Biochemist: The target is CdiI, an immunity protein for a ribonuclease toxin, from Pseudomonadota, and the binder is a nanobody. Which surface does the nanobody cover? Residues are numbered sequentially along each chain, not by an antibody scheme.
Target sequence: MDFPIVLEENLFPMQAFFNAMPARSLISVLTAFCGGVGAGFNDAVCEFPDELNEGETQFEGVRFYIFDEELTVASSEFFDVLSKVCFIYIERYPDMSEEVGDLLEKLAVRLRERDSSHPH
Starting nanobody sequence: QVQLVESGGGLVQTGDSLRLSCAASGRISNRYVLGWFRQAPGKERELVAAISVSGSKTYYADFAKGRFTISRDNAKNMLYLRMSSLKPEDTAVYYCAARRPGGKDNGVEYYAYWGQGTQVTVSS

Here is the predicted structure of the unmutated complex.
Amino acid sequence: MDFPIVLEENLFPMQAFFNAMPARSLISVLTAFCGGVGAGFNDAVCEFPDELNEGETQFEGVRFYIFDEELTVASSEFFDVLSKVCFIYIERYPDMSEEVGDLLEKLAVRLRERDSSHPH
Amino acid sequence: QVQLVESGGGLVQTGDSLRLSCAASGRISNRYVLGWFRQAPGKERELVAAISVSGSKTYYADFAKGRFTISRDNAKNMLYLRMSSLKPEDTAVYYCAARRPGGKDNGVEYYAYWGQGTQVTVSS
Repeated sequence: MDFPIVLEENLFPMQAFFNAMPARSLISVLTAFCGGVGAGFNDAVCEFPDELNEGETQFEGVRFYIFDEELTVASSEFFDVLSKVCFIYIERYPDMSEEVGDLLEKLAVRLRERDSSHPH
Repeated sequence: QVQLVESGGGLVQTGDSLRLSCAASGRISNRYVLGWFRQAPGKERELVAAISVSGSKTYYADFAKGRFTISRDNAKNMLYLRMSSLKPEDTAVYYCAARRPGGKDNGVEYYAYWGQGTQVTVSS
């Protein structure tokens, strides 16, 4: 387990996703997130509202699944957890810190712009 | 975009085996629950089998248990149905389908993406 984060029980689908994600996938996953595209590892899945088909029920934030469990988290809580995962990665691969930082900044801008379009 | 394309259907005899394949495009292969459904003329579309995102859990209709095996290969973006001991009653169009994971059951209404189907005909 490359990212052994522990979250509150009610956040288990998000914990399961990051626990299942291998370190070698982090850069590609961050890049996908910046495009509003989720990922899947084992039976854990991450999904963005950008991926909904027309006519599907909209949601705000980021959605996670683990088997039959579903969780939608606010963008800010998602970003806080992702930042902790990225910190673990940078500790292991310090040469990657600039690239990870740039992707996190791109993602933060995207999440703010999306949330501004549908404020709550 | 999301596409599912079935292949491997055909005419076989009672007792034969047949393997259906479904090629899933892009985003489906490791993010969706996949399933096989079938529809005989004049009948409702019915679940044959479903498989979890990783392939770790499988679900079978009663008529399929012991005869059919669902599997997936996420590296190749493929879903499979191996059918053995085929009977004339198995004659139908077989559809591959995908749904989001979560607390839903495997009812046909929860599957968002569908292939065009492949015909399986089992003669006496």

Structural biologist: It covers strands and loops of the target with an acidic character: Asp43, Glu47, Glu51, Glu56 and Asp68 all take part, with Val45, Tyr65 and Phe67 as greasier patches among them. The nanobody meets it with its three variable loops. In the first, Arg31 pairs with Glu51 and its side chain hydrogen-bonds to the backbone of Cys46. In the second, residues 52 to 56 gather around Asp43. In the third, Arg100 forms salt bridges with Glu47 and Glu56, while Gly102 and Gly103 pair backbone to backbone with Phe67 and Asp68. The structures are computed, and so are the verdicts on binding, which are judged from the modelled interfaces and not from any experiment.

Biochemist: Start with Pro101 in the third loop, which lies against Val45 and Tyr65. Is P101L a gain-of-affinity substitution?

Structural biologist: No, it is predicted to reduce affinity, so the parent sequence stays as it is. Leu101 keeps both contacts and adds Phe67, but neighbouring Gly102 loses its backbone pairing with Phe67. Probably the extra greasy contact doesn't repay that loss.

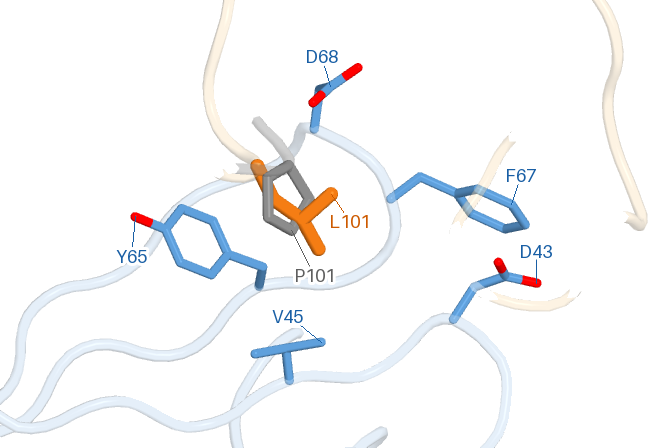
P101L in close-up, with the old side chain gray, the new one orange and target residues including Val45, Tyr65 and Phe67 blue. Each close-up shows one of several predicted models, with close polar atoms joined by dashes; the text goes by what most predictions agree on, which may be fewer bonds.

Biochemist: Next, two replacements in the same loop, R100E+G103Y. Should I prioritize this variant when choosing which binders to make?

Structural biologist: No, deprioritize it; predicted binding falls sharply. The model no longer places either new residue reliably on the target. Arg100 had been paired with Glu47 and Glu56, and a glutamate there would bring negative charge to negative charge, a likely cause of trouble. Tyr103 may contribute too, since the two were changed together.

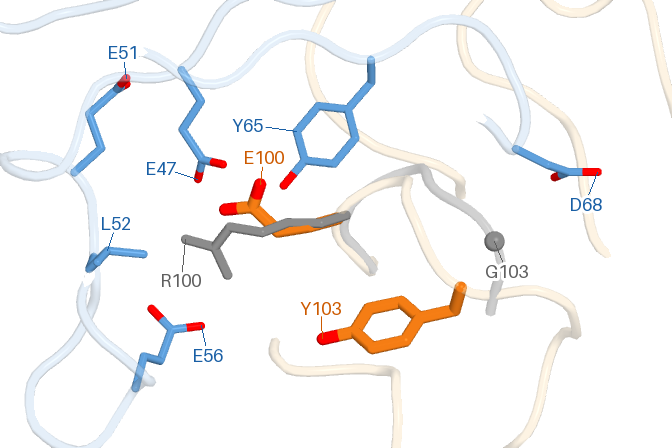
R100E+G103Y laid onto the earlier pose, near target residues Glu47, Glu56 and Asp68.

Biochemist: Now one replacement in the second loop and one in the third, S54G+G102R. Would the binder hold onto the target more firmly?

Structural biologist: No, about as firmly as before, by prediction, and the parent sequence is kept. Gly54 loses the serine's side-chain contacts but pairs through its backbone with Asn42 and still reaches Asp43. Arg102 gains a salt bridge with Glu70 and lies on Tyr65, yet it gives up the backbone pairing with Phe67 and sits near Arg63, another positive charge. Gains and losses may roughly cancel, though the pair can't show which replacement does what.

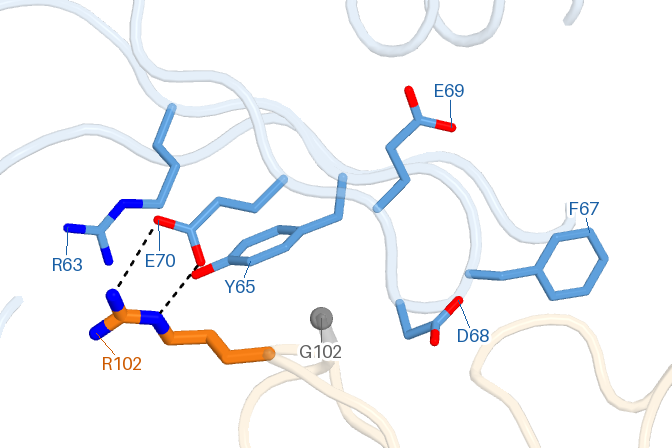
The G102R part of the variant, with target residues Arg63, Tyr65, Phe67 and Glu70.

Biochemist: Please excuse the basic question, but what does S54T+G55L do to affinity for the target? Both sit in the second loop, where Ser54 bonds to Asp43 and Gly55 only grazes it.

Structural biologist: It is predicted to reduce it, by a large margin. Neither new side chain gets a dependable placement. Both are bulkier than what they replace, so crowding against the target is a reasonable guess, but the blame can't be divided between them.

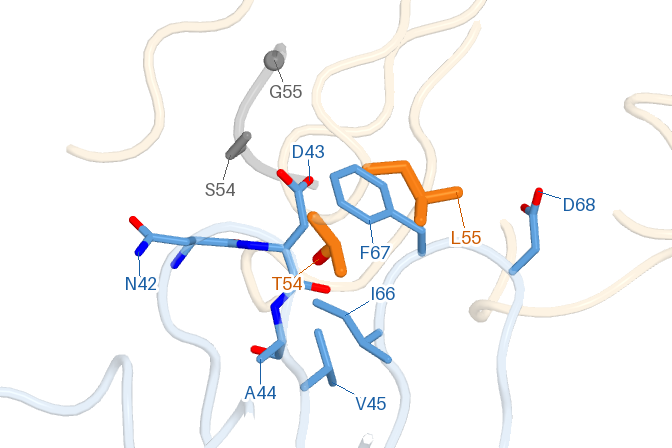
S54T+G55L laid onto the earlier pose, near target residues Asn42, Asp43 and Val45.

Biochemist: Is V53T+R100P a gain-of-affinity variant? Val53 rests on Val45 and its backbone bonds to Asp43; Arg100 is the residue paired with Glu47 and Glu56.

Structural biologist: No, predicted affinity drops a long way. Thr53 loses the Val45 contact but adds hydrogen bonds to Asp43 and to the backbone of Asn42. Pro100 has no charge to offer, and little remains there beyond a light touch on Tyr65. The lost salt bridges look like the heavier cost, though the replacements were not separated.

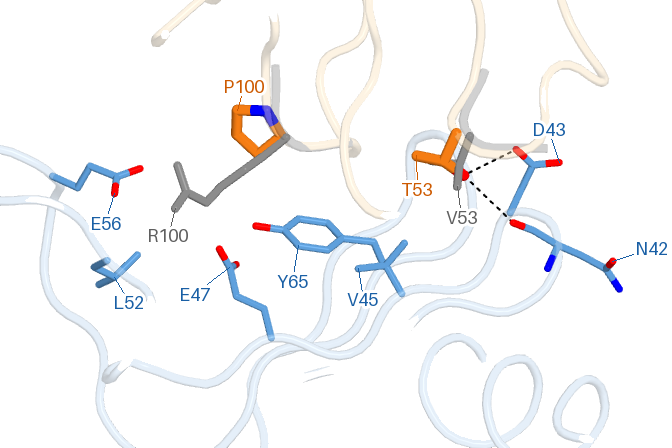
V53T+R100P, with target residues Asp43, Val45, Glu47 and Glu56.

Biochemist: Two more in the third loop: R100G+G102I. Should I prioritize it?

Structural biologist: No, deprioritize it; binding is expected to be far weaker. The model has no trustworthy position for either residue. Gly100 has no side chain to answer the glutamates, which probably matters, but Ile102 replaces a glycine that had paired with Phe67, so it may share the blame.

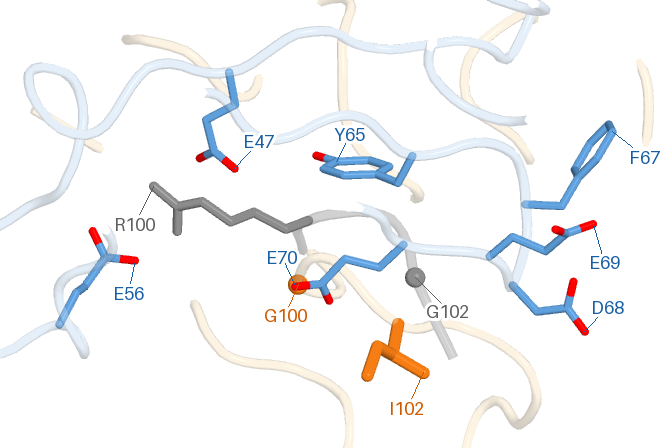
R100G+G102I, with target residues Glu47, Glu56, Phe67 and Asp68.

Biochemist: Turn to the first loop, where Arg31 reaches Glu51, Val45 and the backbone of Cys46. Had the designers chosen R31H, would the binder have held on more firmly?

Structural biologist: No, much less firmly, according to the prediction. His31 still lies against Gly38 and Ala39, but the salt bridge with Glu51, the hydrogen bond to Cys46 and the contact with Val45 all vanish. Histidine is shorter and often uncharged, so it likely can't do arginine's work here. This replacement was made alone, so the loss is its own.

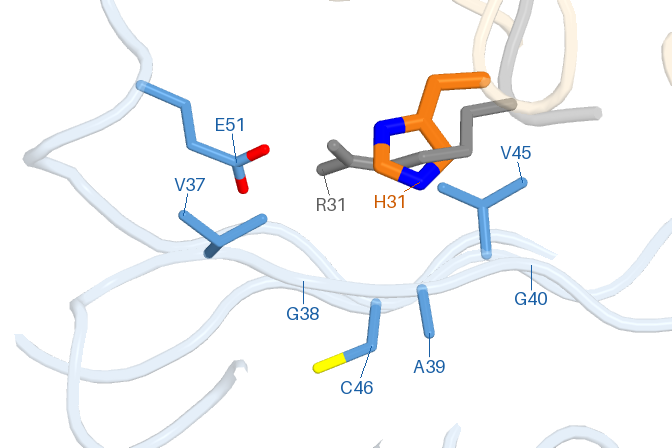
R31H, with target residues Gly38, Ala39, Cys46 and Glu51.

Biochemist: What does K57Y do to affinity? Lys57, at the far end of the second loop, lies along Phe67.

Structural biologist: It is predicted to reduce it. An aromatic ring might be expected to suit Phe67, yet Tyr57 finds no lasting contact, and Ser52 loses its own contact with Phe67. Perhaps the flexible lysine chain simply follows this surface better than the rigid ring.

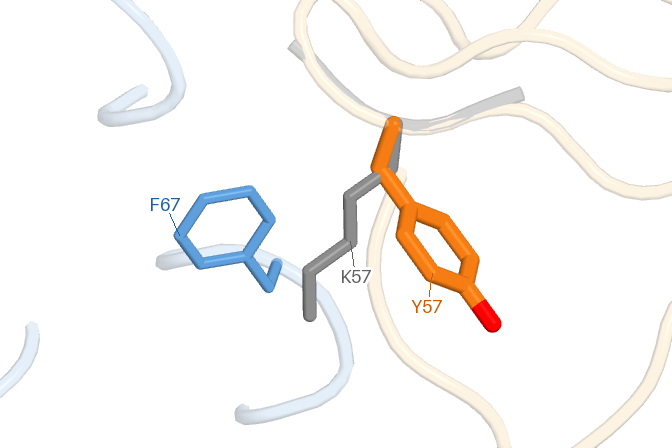
K57Y, with target residue Phe67.

Biochemist: Back to the middle of the second loop, with V53P+S54G. Is this a gain-of-affinity variant?

Structural biologist: Yes, predicted affinity improves, and this variant becomes the parent sequence. Pro53 keeps the contact with Val45 but loses the backbone bond to Asp43. Gly54 trades the serine's side-chain contacts for backbone pairing with Asn42, and its backbone still bonds to Asp43. The contact list doesn't explain the gain, and the two replacements can't be credited separately.

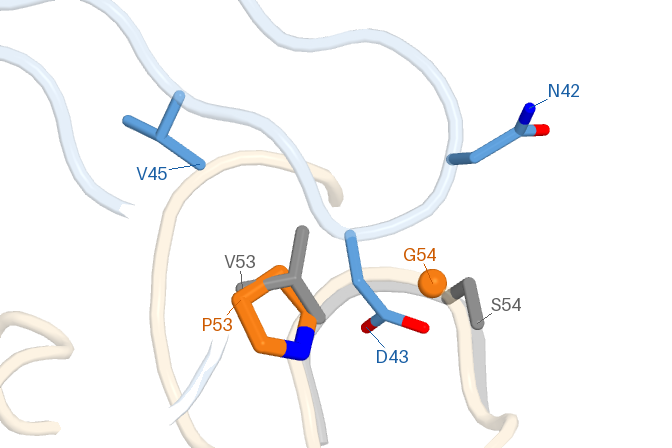
V53P+S54G, with target residues Asn42, Asp43 and Val45.

Biochemist: On that new parent, take N30V+G102R. Asn30, in the first loop, now only grazes Gly40. Should this variant be prioritized?

Structural biologist: No, deprioritize it; predicted binding falls steeply. Val30 makes only glancing contacts. Arg102 lies on Tyr65 but sits near Arg63, and this time has no salt bridge with Glu70. The backbone pairings with Phe67 and Asp68 go, as does Arg31's bond to Cys46. Losing so many polar contacts at once plausibly accounts for the fall.

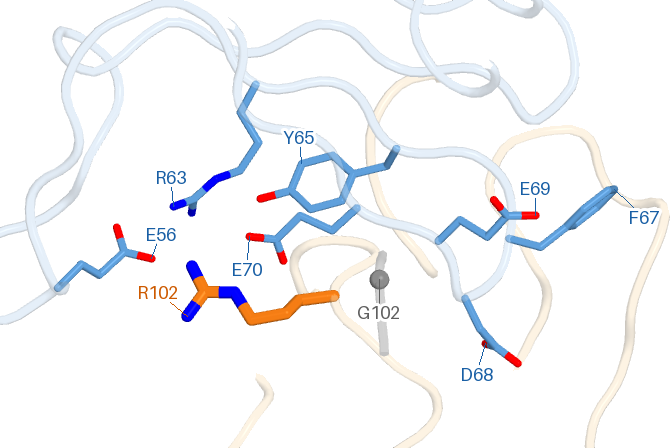
The G102R part of N30V+G102R, with target residues Arg63, Tyr65, Phe67 and Glu70.

Biochemist: Then G102I by itself. Would the binder hold on more firmly?

Structural biologist: No, far less firmly, in the model's view. Ile102 gains Tyr65, but the backbone pairing with Phe67 disappears, and so does its neighbour's with Asp68. Ser52 also leaves Phe67. A bulky side chain probably disturbs the close backbone approach that glycine allows.

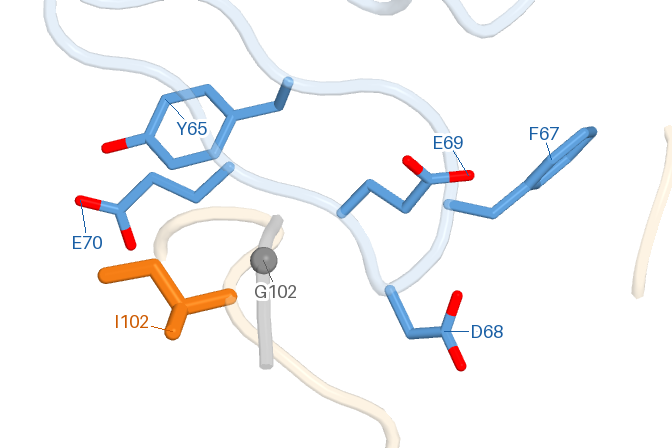
G102I, with target residues Tyr65, Phe67 and Asp68.

Biochemist: And G102R by itself, on the same parent: what does it do to affinity?

Structural biologist: It is predicted to reduce it, plainly but less drastically than G102I. Arg102 recovers the salt bridge with Glu70 and lies on Tyr65, while both backbone pairings are lost again. The new charge pair probably offsets only part of that. Since N30V+G102R fell further from the same parent, N30V seems to add harm of its own.

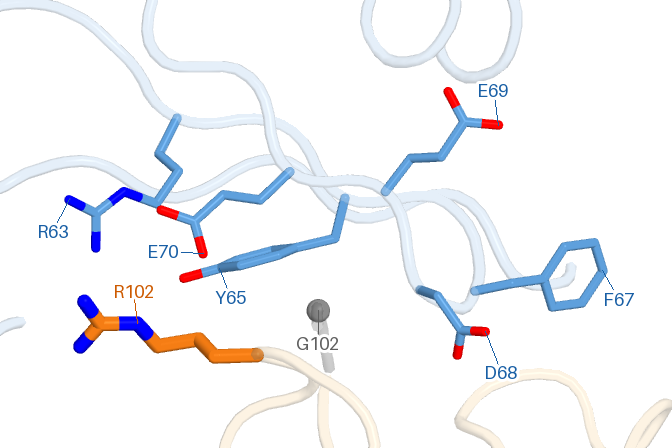
G102R alone, with target residues Arg63, Tyr65, Phe67 and Glu70.

Biochemist: One position along, Gly103 pairs with the backbone of Asp68. Is G103K a gain-of-affinity substitution?

Structural biologist: Yes, predicted affinity improves, and G103K joins V53P+S54G in the parent sequence. The listed contacts alone wouldn't suggest it: the backbone pairing is gone, and Lys103 only brushes Phe67 and Asp68. A positive charge near an acidic patch may help at a distance, but that is a tentative reading.

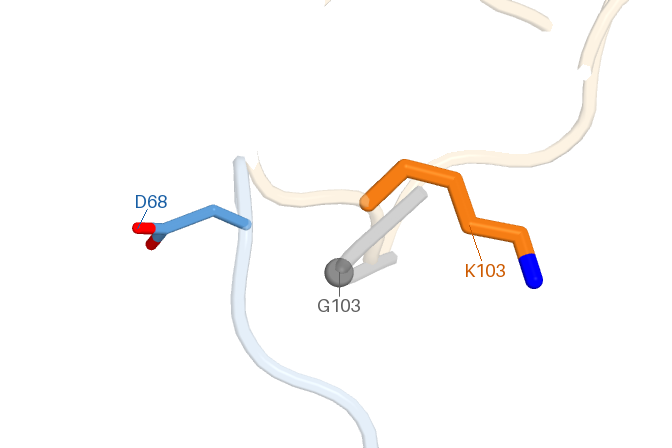
G103K, with target residue Asp68.

Biochemist: Now R100Q+Y113L, both in the third loop. Tyr113 hydrogen-bonds to Asn53. Should I prioritize it?

Structural biologist: No, deprioritize it; a large loss of binding is predicted. Gln100 keeps a hydrogen bond to Glu47 but, being neutral, forms no salt bridge with Glu47 or Glu56. Leu113 can't replace the tyrosine's hydrogen bond and finds no stable contact. Either loss could matter, and the pair doesn't separate them.

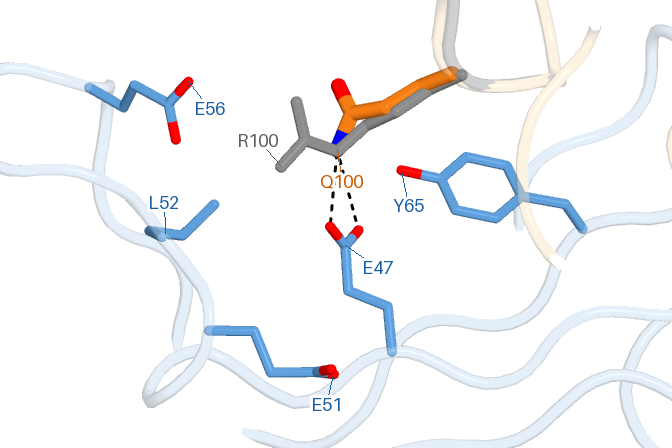
The R100Q part of the variant, with target residues Glu47 and Glu56.

Biochemist: Next, S52G+G102L. Ser52 bonds to Asp43 and touches Phe67. Would the binder grip more firmly?

Structural biologist: No, much less firmly, by prediction. Gly52 has no side chain to hold Asp43, and Leu102 gains Tyr65 at the expense of the backbone pairing with Phe67. Arg31 also loses Val45 and Cys46. Asn30's new bond to the backbone of Asn42 evidently doesn't compensate, and the two replacements share the result.

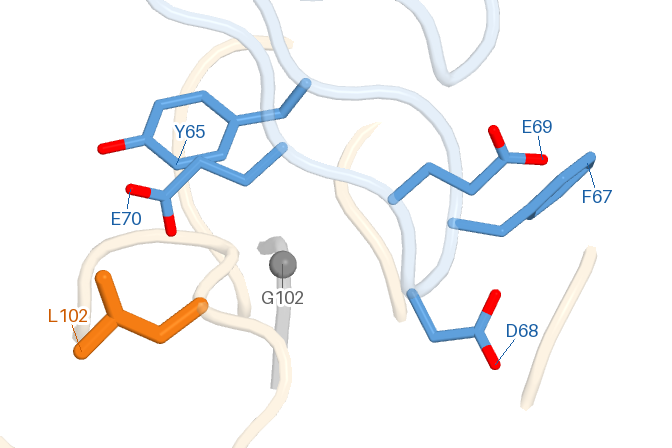
The G102L part of the variant, with target residues Tyr65, Phe67 and Asp68.

Biochemist: Finally, S52K alone. What does it do to affinity?

Structural biologist: It is predicted to reduce it greatly. Lys52 forms a salt bridge with Asp68 but loses the serine's hydrogen bond to Asp43 and its contact with Phe67. The longer side chain probably reaches past the spot that the small serine fits.

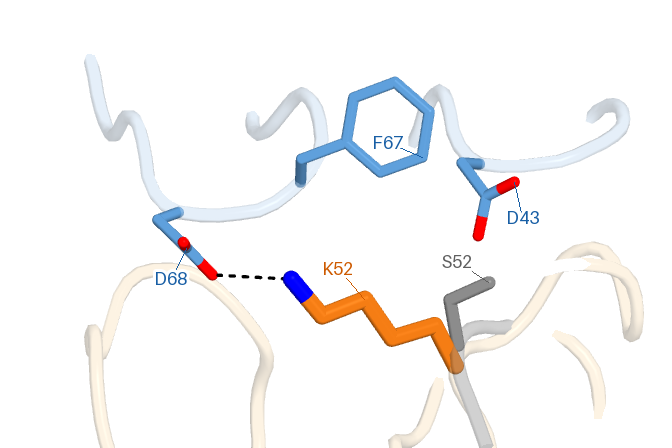
S52K, with target residues Asp43, Phe67 and Asp68.

Biochemist: Which sequence stands as the overall best?

Structural biologist: The parent carrying V53P+S54G and G103K, predicted to bind far better than the starting nanobody.
Final nanobody sequence: QVQLVESGGGLVQTGDSLRLSCAASGRISNRYVLGWFRQAPGKERELVAAISPGGSKTYYADFAKGRFTISRDNAKNMLYLRMSSLKPEDTAVYYCAARRPGKKDNGVEYYAYWGQGTQVTVSS

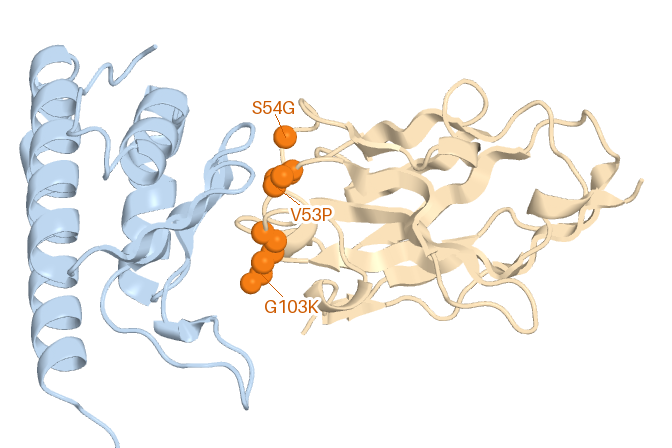
The whole final complex, target pale blue and nanobody pale orange, with the side chains that differ from the start as orange spheres.

Biochemist: So what does this target want from a binder?

Structural biologist: The predictions favor positive charge where the target is acidic, and small residues where the chains run close. Keep arginine at 31 for Glu51 and Cys46; histidine alone costs a great deal. Keep arginine at 100 for Glu47 and Glu56: every variant without it falls far, though each carried a second replacement. Around Asp43, keep serine at 52, since lysine fails there even with a new salt bridge. Proline at 53 with glycine at 54 is favored as a pair, while bulk at 54 and 55 together is not.

Keep glycine at 102 for its backbone pairing with Phe67. Isoleucine and arginine each lose it and do worse alone; arginine broke even only alongside S54G. Lysine suits 103, and Lys104, present from the start, pairs with Asp68 in the final model. Proline at 101 and lysine at 57 are each favored over the one alternative tried. Tyrosine at 113 is worth keeping for Asn53, though its loss was tested only together with that of Arg100. Above all, avoid trading an established polar contact for a new greasy one, and don't assume that a new salt bridge pays for what it displaces.